# Fitting a minibinder to a Paenibacillaceae nuclease domain

The surface this binder covers spans helices, strands and loops, mixing charged side chains with histidines and other aromatic rings. It belongs to a Phage-Barnase-EndoU-ColicinE5/D-RelE like nuclease 3 domain-containing protein from Paenibacillaceae.

Target sequence: MPEKIGIIKTKEIQHLGLTVPVGTPIFIGDQNREHMRDQHPEDYRNYGHYLNEIIAQPDYVAKHPKDGSIQYIKEYGSPEDRVLVAVRMTAKGTFFARTLFVMSKEKWTSYSENEYLFPYI

Starting 71-residue minibinder: MTRAEFVEIWRQRAAAKYRKLLAKNGIDASGIDIENMTIDQLQRAIDKLDPLNREIGSFITDEEYEEYEEQ

Modelled complex:
Amino acid sequence: MPEKIGIIKTKEIQHLGLTVPVGTPIFIGDQNREHMRDQHPEDYRNYGHYLNEIIAQPDYVAKHPKDGSIQYIKEYGSPEDRVLVAVRMTAKGTFFARTLFVMSKEKWTSYSENEYLFPYI
Amino acid sequence: MTRAEFVEIWRQRAAAKYRKLLAKNGIDASGIDIENMTIDQLQRAIDKLDPLNREIGSFITDEEYEEYEEQ
Repeated sequence: MPEKIGIIKTKEIQHLGLTVPVGTPIFIGDQNREHMRDQHPEDYRNYGHYLNEIIAQPDYVAKHPKDGSIQYIKEYGSPEDRVLVAVRMTAKGTFFARTLFVMSKEKWTSYSENEYLFPYI
Repeated sequence: MTRAEFVEIWRQRAAAKYRKLLAKNGIDASGIDIENMTIDQLQRAIDKLDPLNREIGSFITDEEYEEYEEQ
């Protein structure tokens, strides 16, 4: 049974040029959580409980250049882990959180250098 | 097909991509036990060579999501 874990908000719509209304719900299902555990088990163990917070109050947003997912990024700790939650729309127009992981330095640097990142505030 | 079988398909696709990236970058694969790398290990290795890659395990198809959520 899917759980509502957030909404799409004004700032990501403006930054990323999204065409959905403010308040469009974001869900997570059991299969999404299983996927996160399978793909990045340590990251999910450490940060999976922060899914709602990362979506609600990210430090950065991005749109993935190849799949168009909305990516919410929040920094934790010192030195910081940059935890990314990827949200993508299904063919039926429903948004699901699909993956959670700590960004590698290489991925962070590439996103920064290609100017995909928008400070959320 | 089981979840475990589906996940093994992702791992095999990731391994194939990693071999192509190693070849493209002129890196000798003979010392790397690619067949026994996990999806997480493969993703981290791919990130070093192609940091804008699609995440391997993020591609449950739209049909799979919709089928699951309609239960």

All structures and binding outcomes here are computed, not measured. Each candidate is made from and compared with the parent, the best design so far. Its replacements carry forward only if it becomes the new parent.

## 1. G57A + E70D

True or false: this candidate and the parent are predicted to bind about equally?

Result: False; predicted binding is worse. In the parent, the loop backbone at Gly57 hydrogen-bonds to target His35, and Glu70 in helix 3 pairs with target Lys92. The candidate cannot be placed reliably, leaving the cause open.

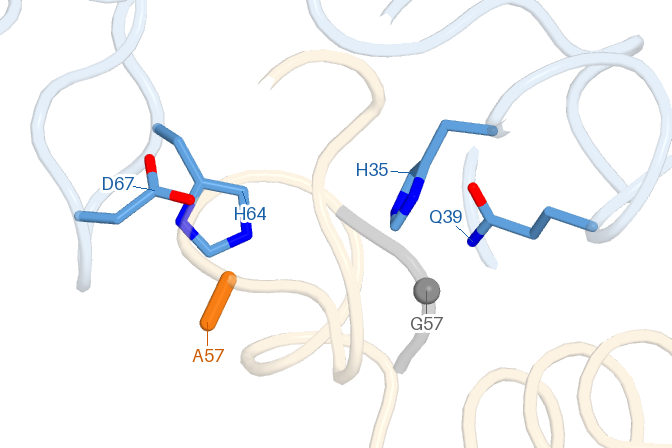
G57A on the parent's pose, with old side chain gray, new orange, and target residues, including His35 and Gln39, blue. Throughout, dashed lines are the polar contacts of just the one model drawn; only those that persist from model to model count as bonds in the text.

## 2. S58Q + E64D

In the model, do these replacements tighten or loosen the complex?

Result: They loosen the modelled complex, and its arrangement is uncertain. Neither binder Ser58 (loop) nor Glu64 (helix 3) steadily touches the target, so contacts do not explain this.

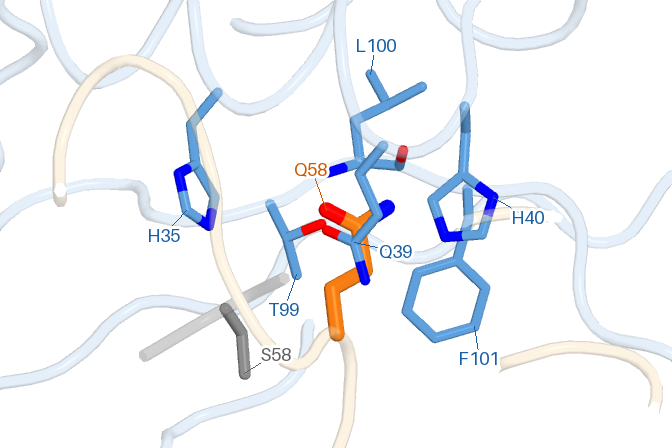
S58Q on the parent's pose, with target His35, His40 and Phe101.

## 3. S58D + E69I

What happens to binding with this pair?

Result: Predicted binding improves greatly, making this the parent. Binder position 69 in helix 3 moves from target Phe96 to His35, whose ring may suit a nonpolar neighbor. Binder Asp58 finds no steady partner, but Ile56 gains packing against target Arg98 and Thr99. Neither replacement can take sole credit.

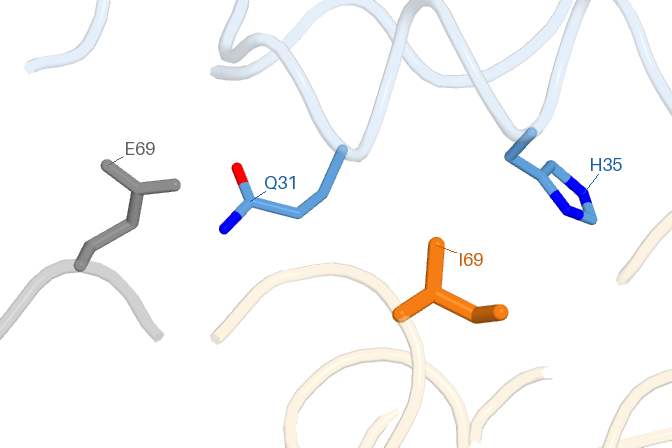
E69I with target Gln31 and His35, the old binder overlaid on the new pose.

## 4. E55N + D62Q

True or false: predicted binding stays about the same?

Result: False; it is predicted to be far worse. Binder Asn55 keeps the loop's hydrogen bond to target His40, but Gln62 in helix 3 trades salt bridges with target Arg88 and Arg98 for packing on Thr90 and Arg98. Losing negative charge beside these arginines plausibly hurts.

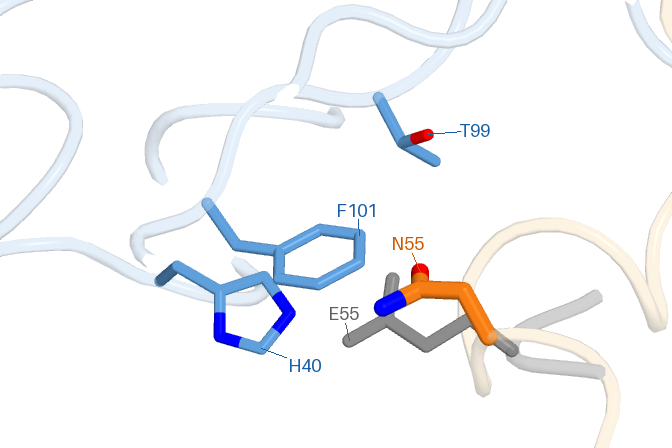
E55N with target His40, Thr99 and Phe101.

## 5. L52F + E70D

Does the modelled complex tighten or loosen?

Result: It loosens in the model. Binder Phe52 retains leucine's loop contacts with target Ser110, Tyr111 and Tyr116 and adds Pro65 and Asn114, while binder Asp70 preserves a salt bridge to target Arg98. However, binder Asp62 loses its bridge to that arginine, and Tyr65 its hydrogen bond to target Asn32. Such losses may outweigh the extra packing.

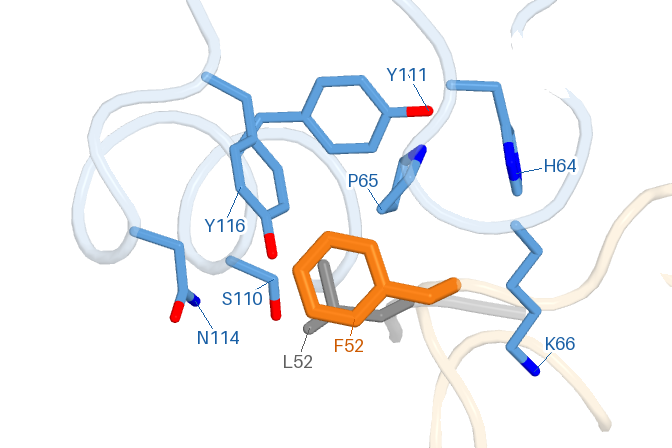
L52F with target Pro65, Tyr111 and Tyr116.

## 6. R44N + L52Y + E70K

How does binding respond to these replacements?

Result: Predicted binding becomes much weaker, with no dependable placement. The parent's Arg44 (helix 2) pairs with target Asp43, and its Glu70 with target Arg98. Neutralizing one and reversing the other could spoil both attractions, while binder Tyr52 may crowd the target's tyrosines.

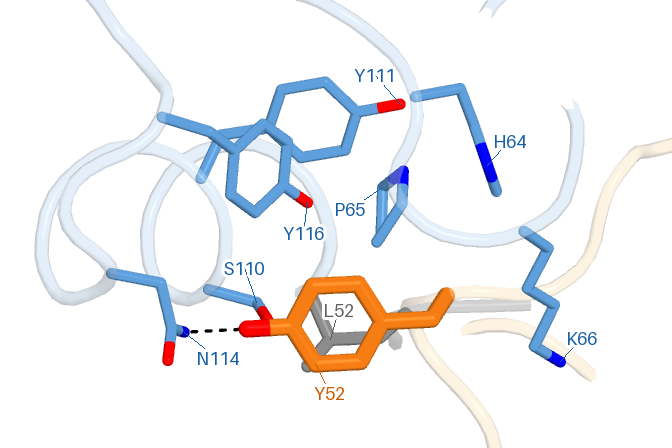
L52Y with target Ser110, Tyr111 and Tyr116.

## 7. W10S + L52I + E55L

True or false: this candidate roughly matches the parent in predicted binding?

Result: False; it is predicted to bind better and becomes the parent. Binder Ile52 keeps leucine's packing and extends it to target Pro65 and Lys66. Binder position 55 leaves target His40 and Phe101 for Asp67, while Ser10 in helix 1 gives up tryptophan's contact with target His35. Isoleucine's shape may fit better, though its effect is not isolated.

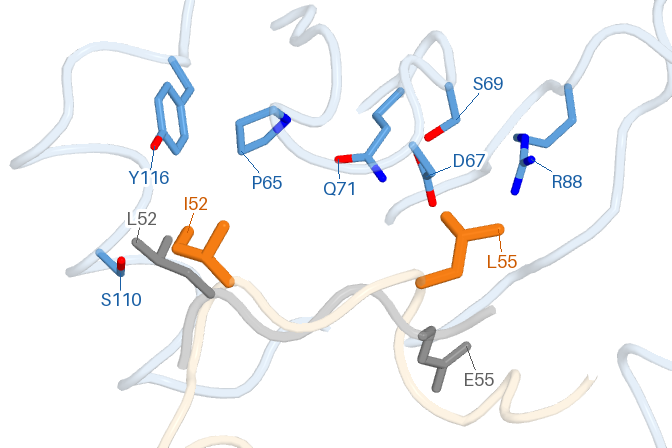
L52I + E55L with target Pro65, Asp67 and Tyr116.

## 8. D40L + L55F + D58L

Do these replacements tighten or loosen the computed complex?

Result: The computed complex loosens greatly, and its geometry is unreliable. The parent's Asp40 in helix 2 hydrogen-bonds to target His40, which a leucine side chain cannot do. Enlarging binder Leu55 beside target Asp67, or making the unpartnered binder Asp58 nonpolar, may also contribute.

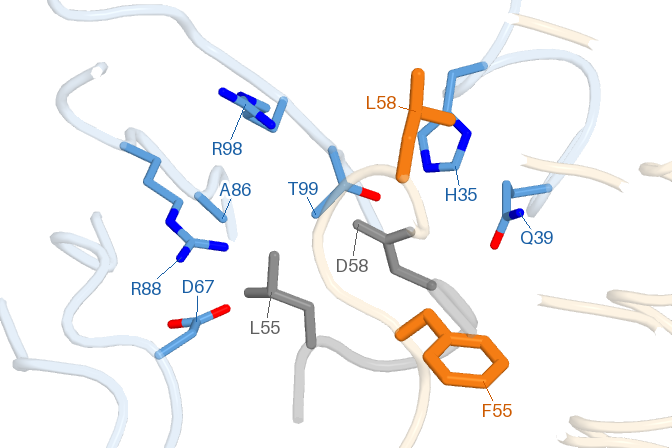
L55F + D58L with target His35, Asp67 and Arg98.

## 9. I52Y + E66M

What happens to binding if we make these changes?

Result: Predicted binding falls sharply. Of isoleucine's broad packing, binder Tyr52 retains only target Ser110, suggesting the ring fits poorly. Binder Met66 in helix 3 still touches target Thr90 but lacks glutamate's hydrogen bond to the Ala91 backbone.

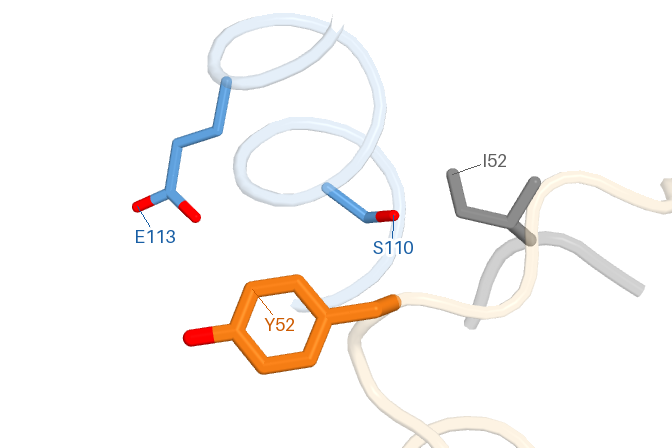
I52Y with target Ser110 and Glu113, the old binder overlaid on the new pose.

## 10. R44V + L55D + I69V

True or false: candidate and parent have similar predicted affinity?

Result: False; the candidate's predicted affinity is far lower. Binder Val44 loses arginine's salt bridge to target Asp43 and hydrogen bond to the Val102 backbone, a likely cost. Binder Asp55 shifts from target Asp67 to His40 and Phe101, while binder Val69 stays against target Gln31.

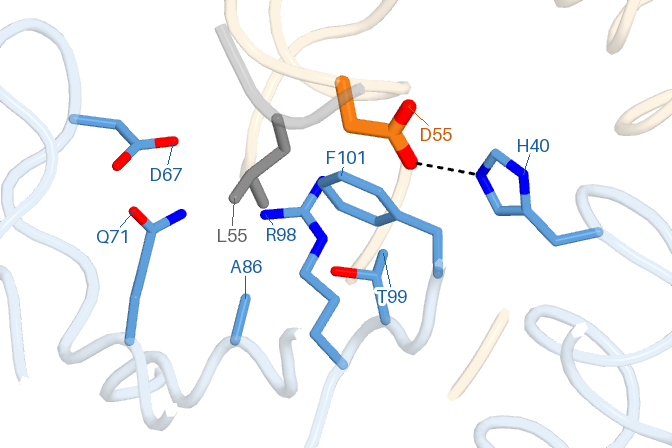
L55D with target His40, Asp67 and Phe101.

## 11. D47S + R54N + Y65E

In the model, is the complex tighter or looser?

Result: The modelled complex is far looser, without a trustworthy pose. The parent's Asp47 (helix 2) pairs with target Lys107, its Arg54 (loop) rests on target Asp67, and its Tyr65 (helix 3) lies against target His35 and Arg98. Losing the acid or the ring could matter.

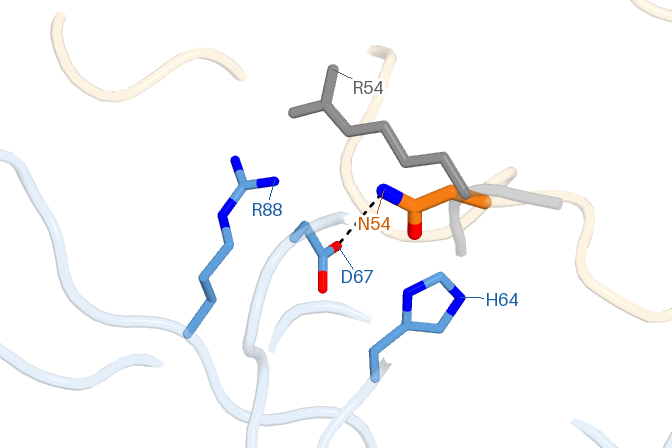
R54N with target His64, Asp67 and Arg88.

## 12. D50Q + P51K

What do these loop replacements do to binding?

Result: Predicted binding weakens greatly, and no clear docking emerges. The parent's Asp50 pairs with target Lys66, and its Pro51 sits against target Glu106 and Ser110. Removing the charge and proline's rigidity may unsettle the loop.

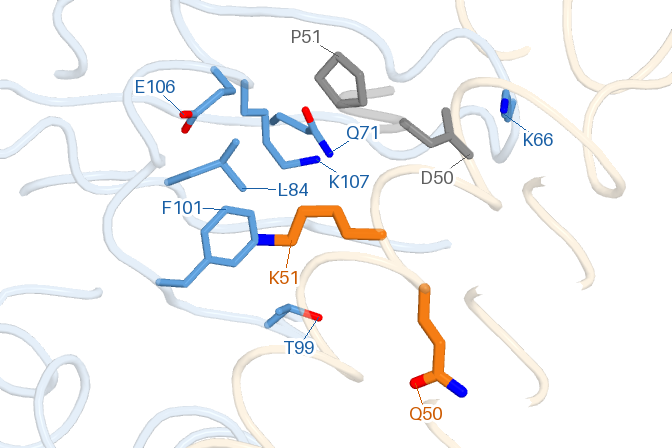
D50Q + P51K on the parent's pose, with target Lys66, Glu106 and Lys107.

## 13. R54G + I56H

True or false: these replacements leave predicted binding about equal?

Result: False; predicted binding is far better, and this becomes the parent. Where binder Ile56 only grazes target Thr99, binder His56 nestles against target His64, Asp67 and Phe101 and hydrogen-bonds to Asp67 and Gln71. Binder Gly54 removes a positive charge near target Arg88. Better polar pairing and less repulsion may both help this loop.

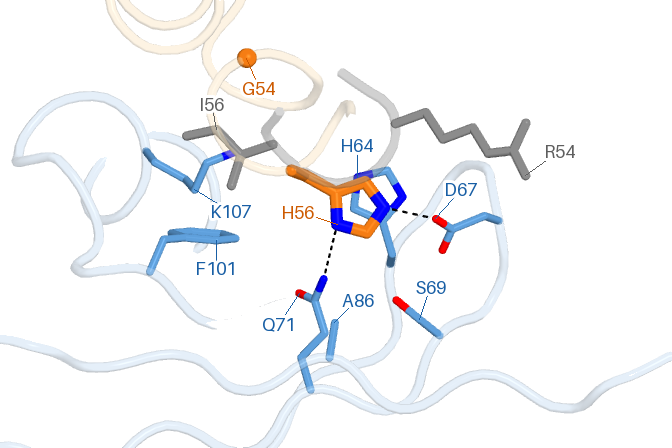
R54G + I56H with target His64, Asp67, Gln71 and Phe101.

## 14. A29S + Y65F + Y68E

Does this set tighten or loosen the modelled complex?

Result: It loosens greatly in the model, and the binder shifts. Binder Phe65 lacks tyrosine's hydrogen bond to target Asn32, and binder Glu68 loses those to target Gln31 and Glu34. Binder loop position 29 has no steady contact either way. The tyrosines may help position helix 3.

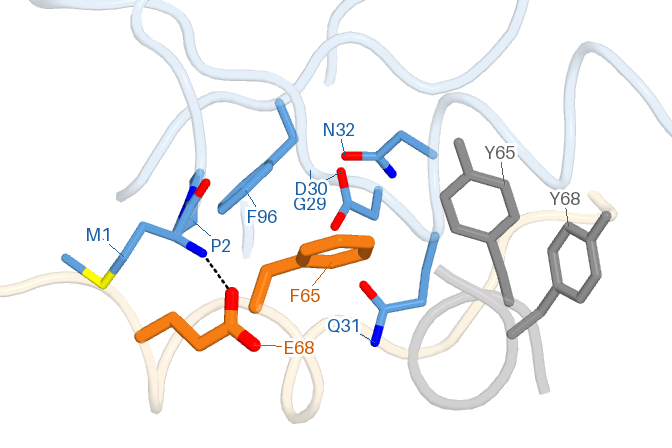
Y65F + Y68E with target Gln31, Asn32 and Phe96, the old binder overlaid on the new pose.

## 15. G57N + D62E + I69V

What becomes of binding here?

Result: Predicted binding is much weaker. Binder Asn57 gains a hydrogen bond to target Arg88, binder Glu62 keeps aspartate's salt bridges, and binder Val69 moves from target Gln31 and Phe96 to His35. Binder Asp40 loses its hydrogen bond to target His40, but the contacts do not clearly explain so large a drop.

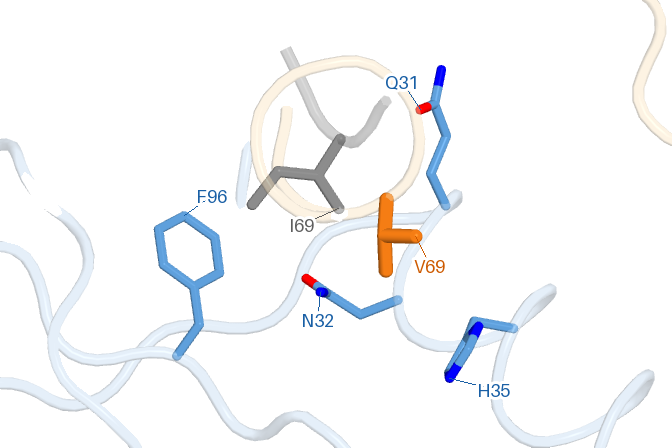
I69V with target Gln31, His35 and Phe96.

## 16. L55F + E66A

True or false: this candidate is expected to bind about as well as the parent?

Result: False; expected binding is far worse. In this parent, Leu55 lies against target Phe101, Met103, Ser104 and Lys107. Phenylalanine loses that packing, perhaps through its bulk. Binder Ala66 touches target Lys92 but forfeits contact with Thr90 and Ala91.

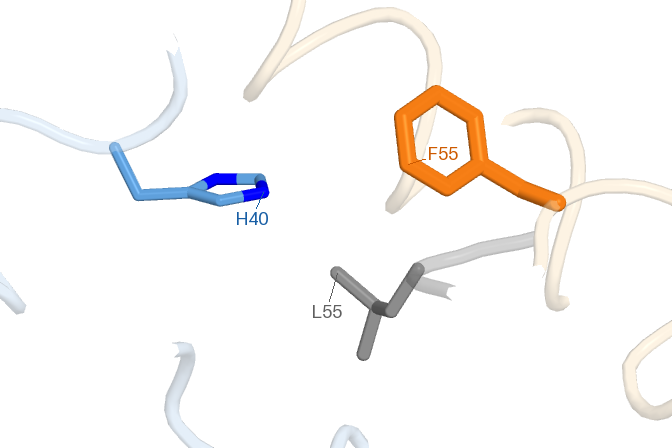
L55F with target His40, the old binder overlaid on the new pose.

## 17. L55T + E70Q

Does the computed complex tighten or loosen with this pair?

Result: The computed complex loosens. Binder Thr55 merely brushes target Phe101, and binder His56 loses its hydrogen bond to target Gln71. Binder position 70 makes little contact before or after, so lost leucine packing seems the likelier cause.

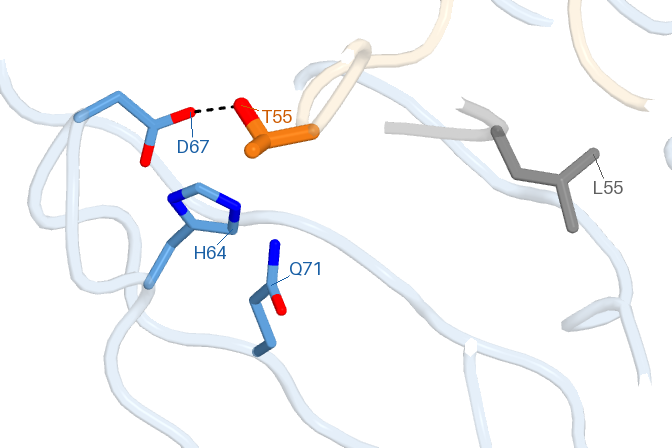
L55T with target His64, Asp67 and Gln71, the old binder overlaid on the new pose.

## What this target wants

Candidate 13 is the best design, with far better predicted binding than the start. It carries W10S + L52I + R54G + E55L + I56H + S58D + E69I.

Final sequence: MTRAEFVEISRQRAAAKYRKLLAKNGIDASGIDIENMTIDQLQRAIDKLDPINGLHGDFITDEEYEEYIEQ

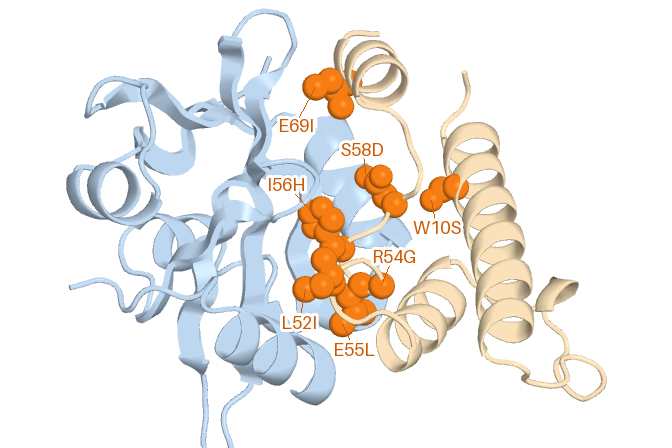
The final complex, target pale blue and binder pale orange, with side chains that differ from the start as orange spheres.

The predictions favor a binder loop with medium-sized aliphatic side chains: Ile52 against target Pro65, Tyr111 and Tyr116, and Leu55 against target Phe101 and Met103. Alongside these, they favor a small residue at 54 and a hydrogen-bonding ring at 56, facing target Asp67 and Gln71.

On the binder's helices, they favor complementary charges: Arg44 for target Asp43, Asp47 for target Lys107, and Asp62 for target Arg88 and Arg98. Binder Asp40, Tyr65, Glu66 and Tyr68 supply hydrogen bonds, and Ile69 adds nonpolar packing.

The predictions disfavor aromatic rings at binder positions 52 and 55, replacing the Asp50–Pro51 pair, and stripping the helices of these polar partners. Because every candidate combines replacements, each single-position preference remains an inference.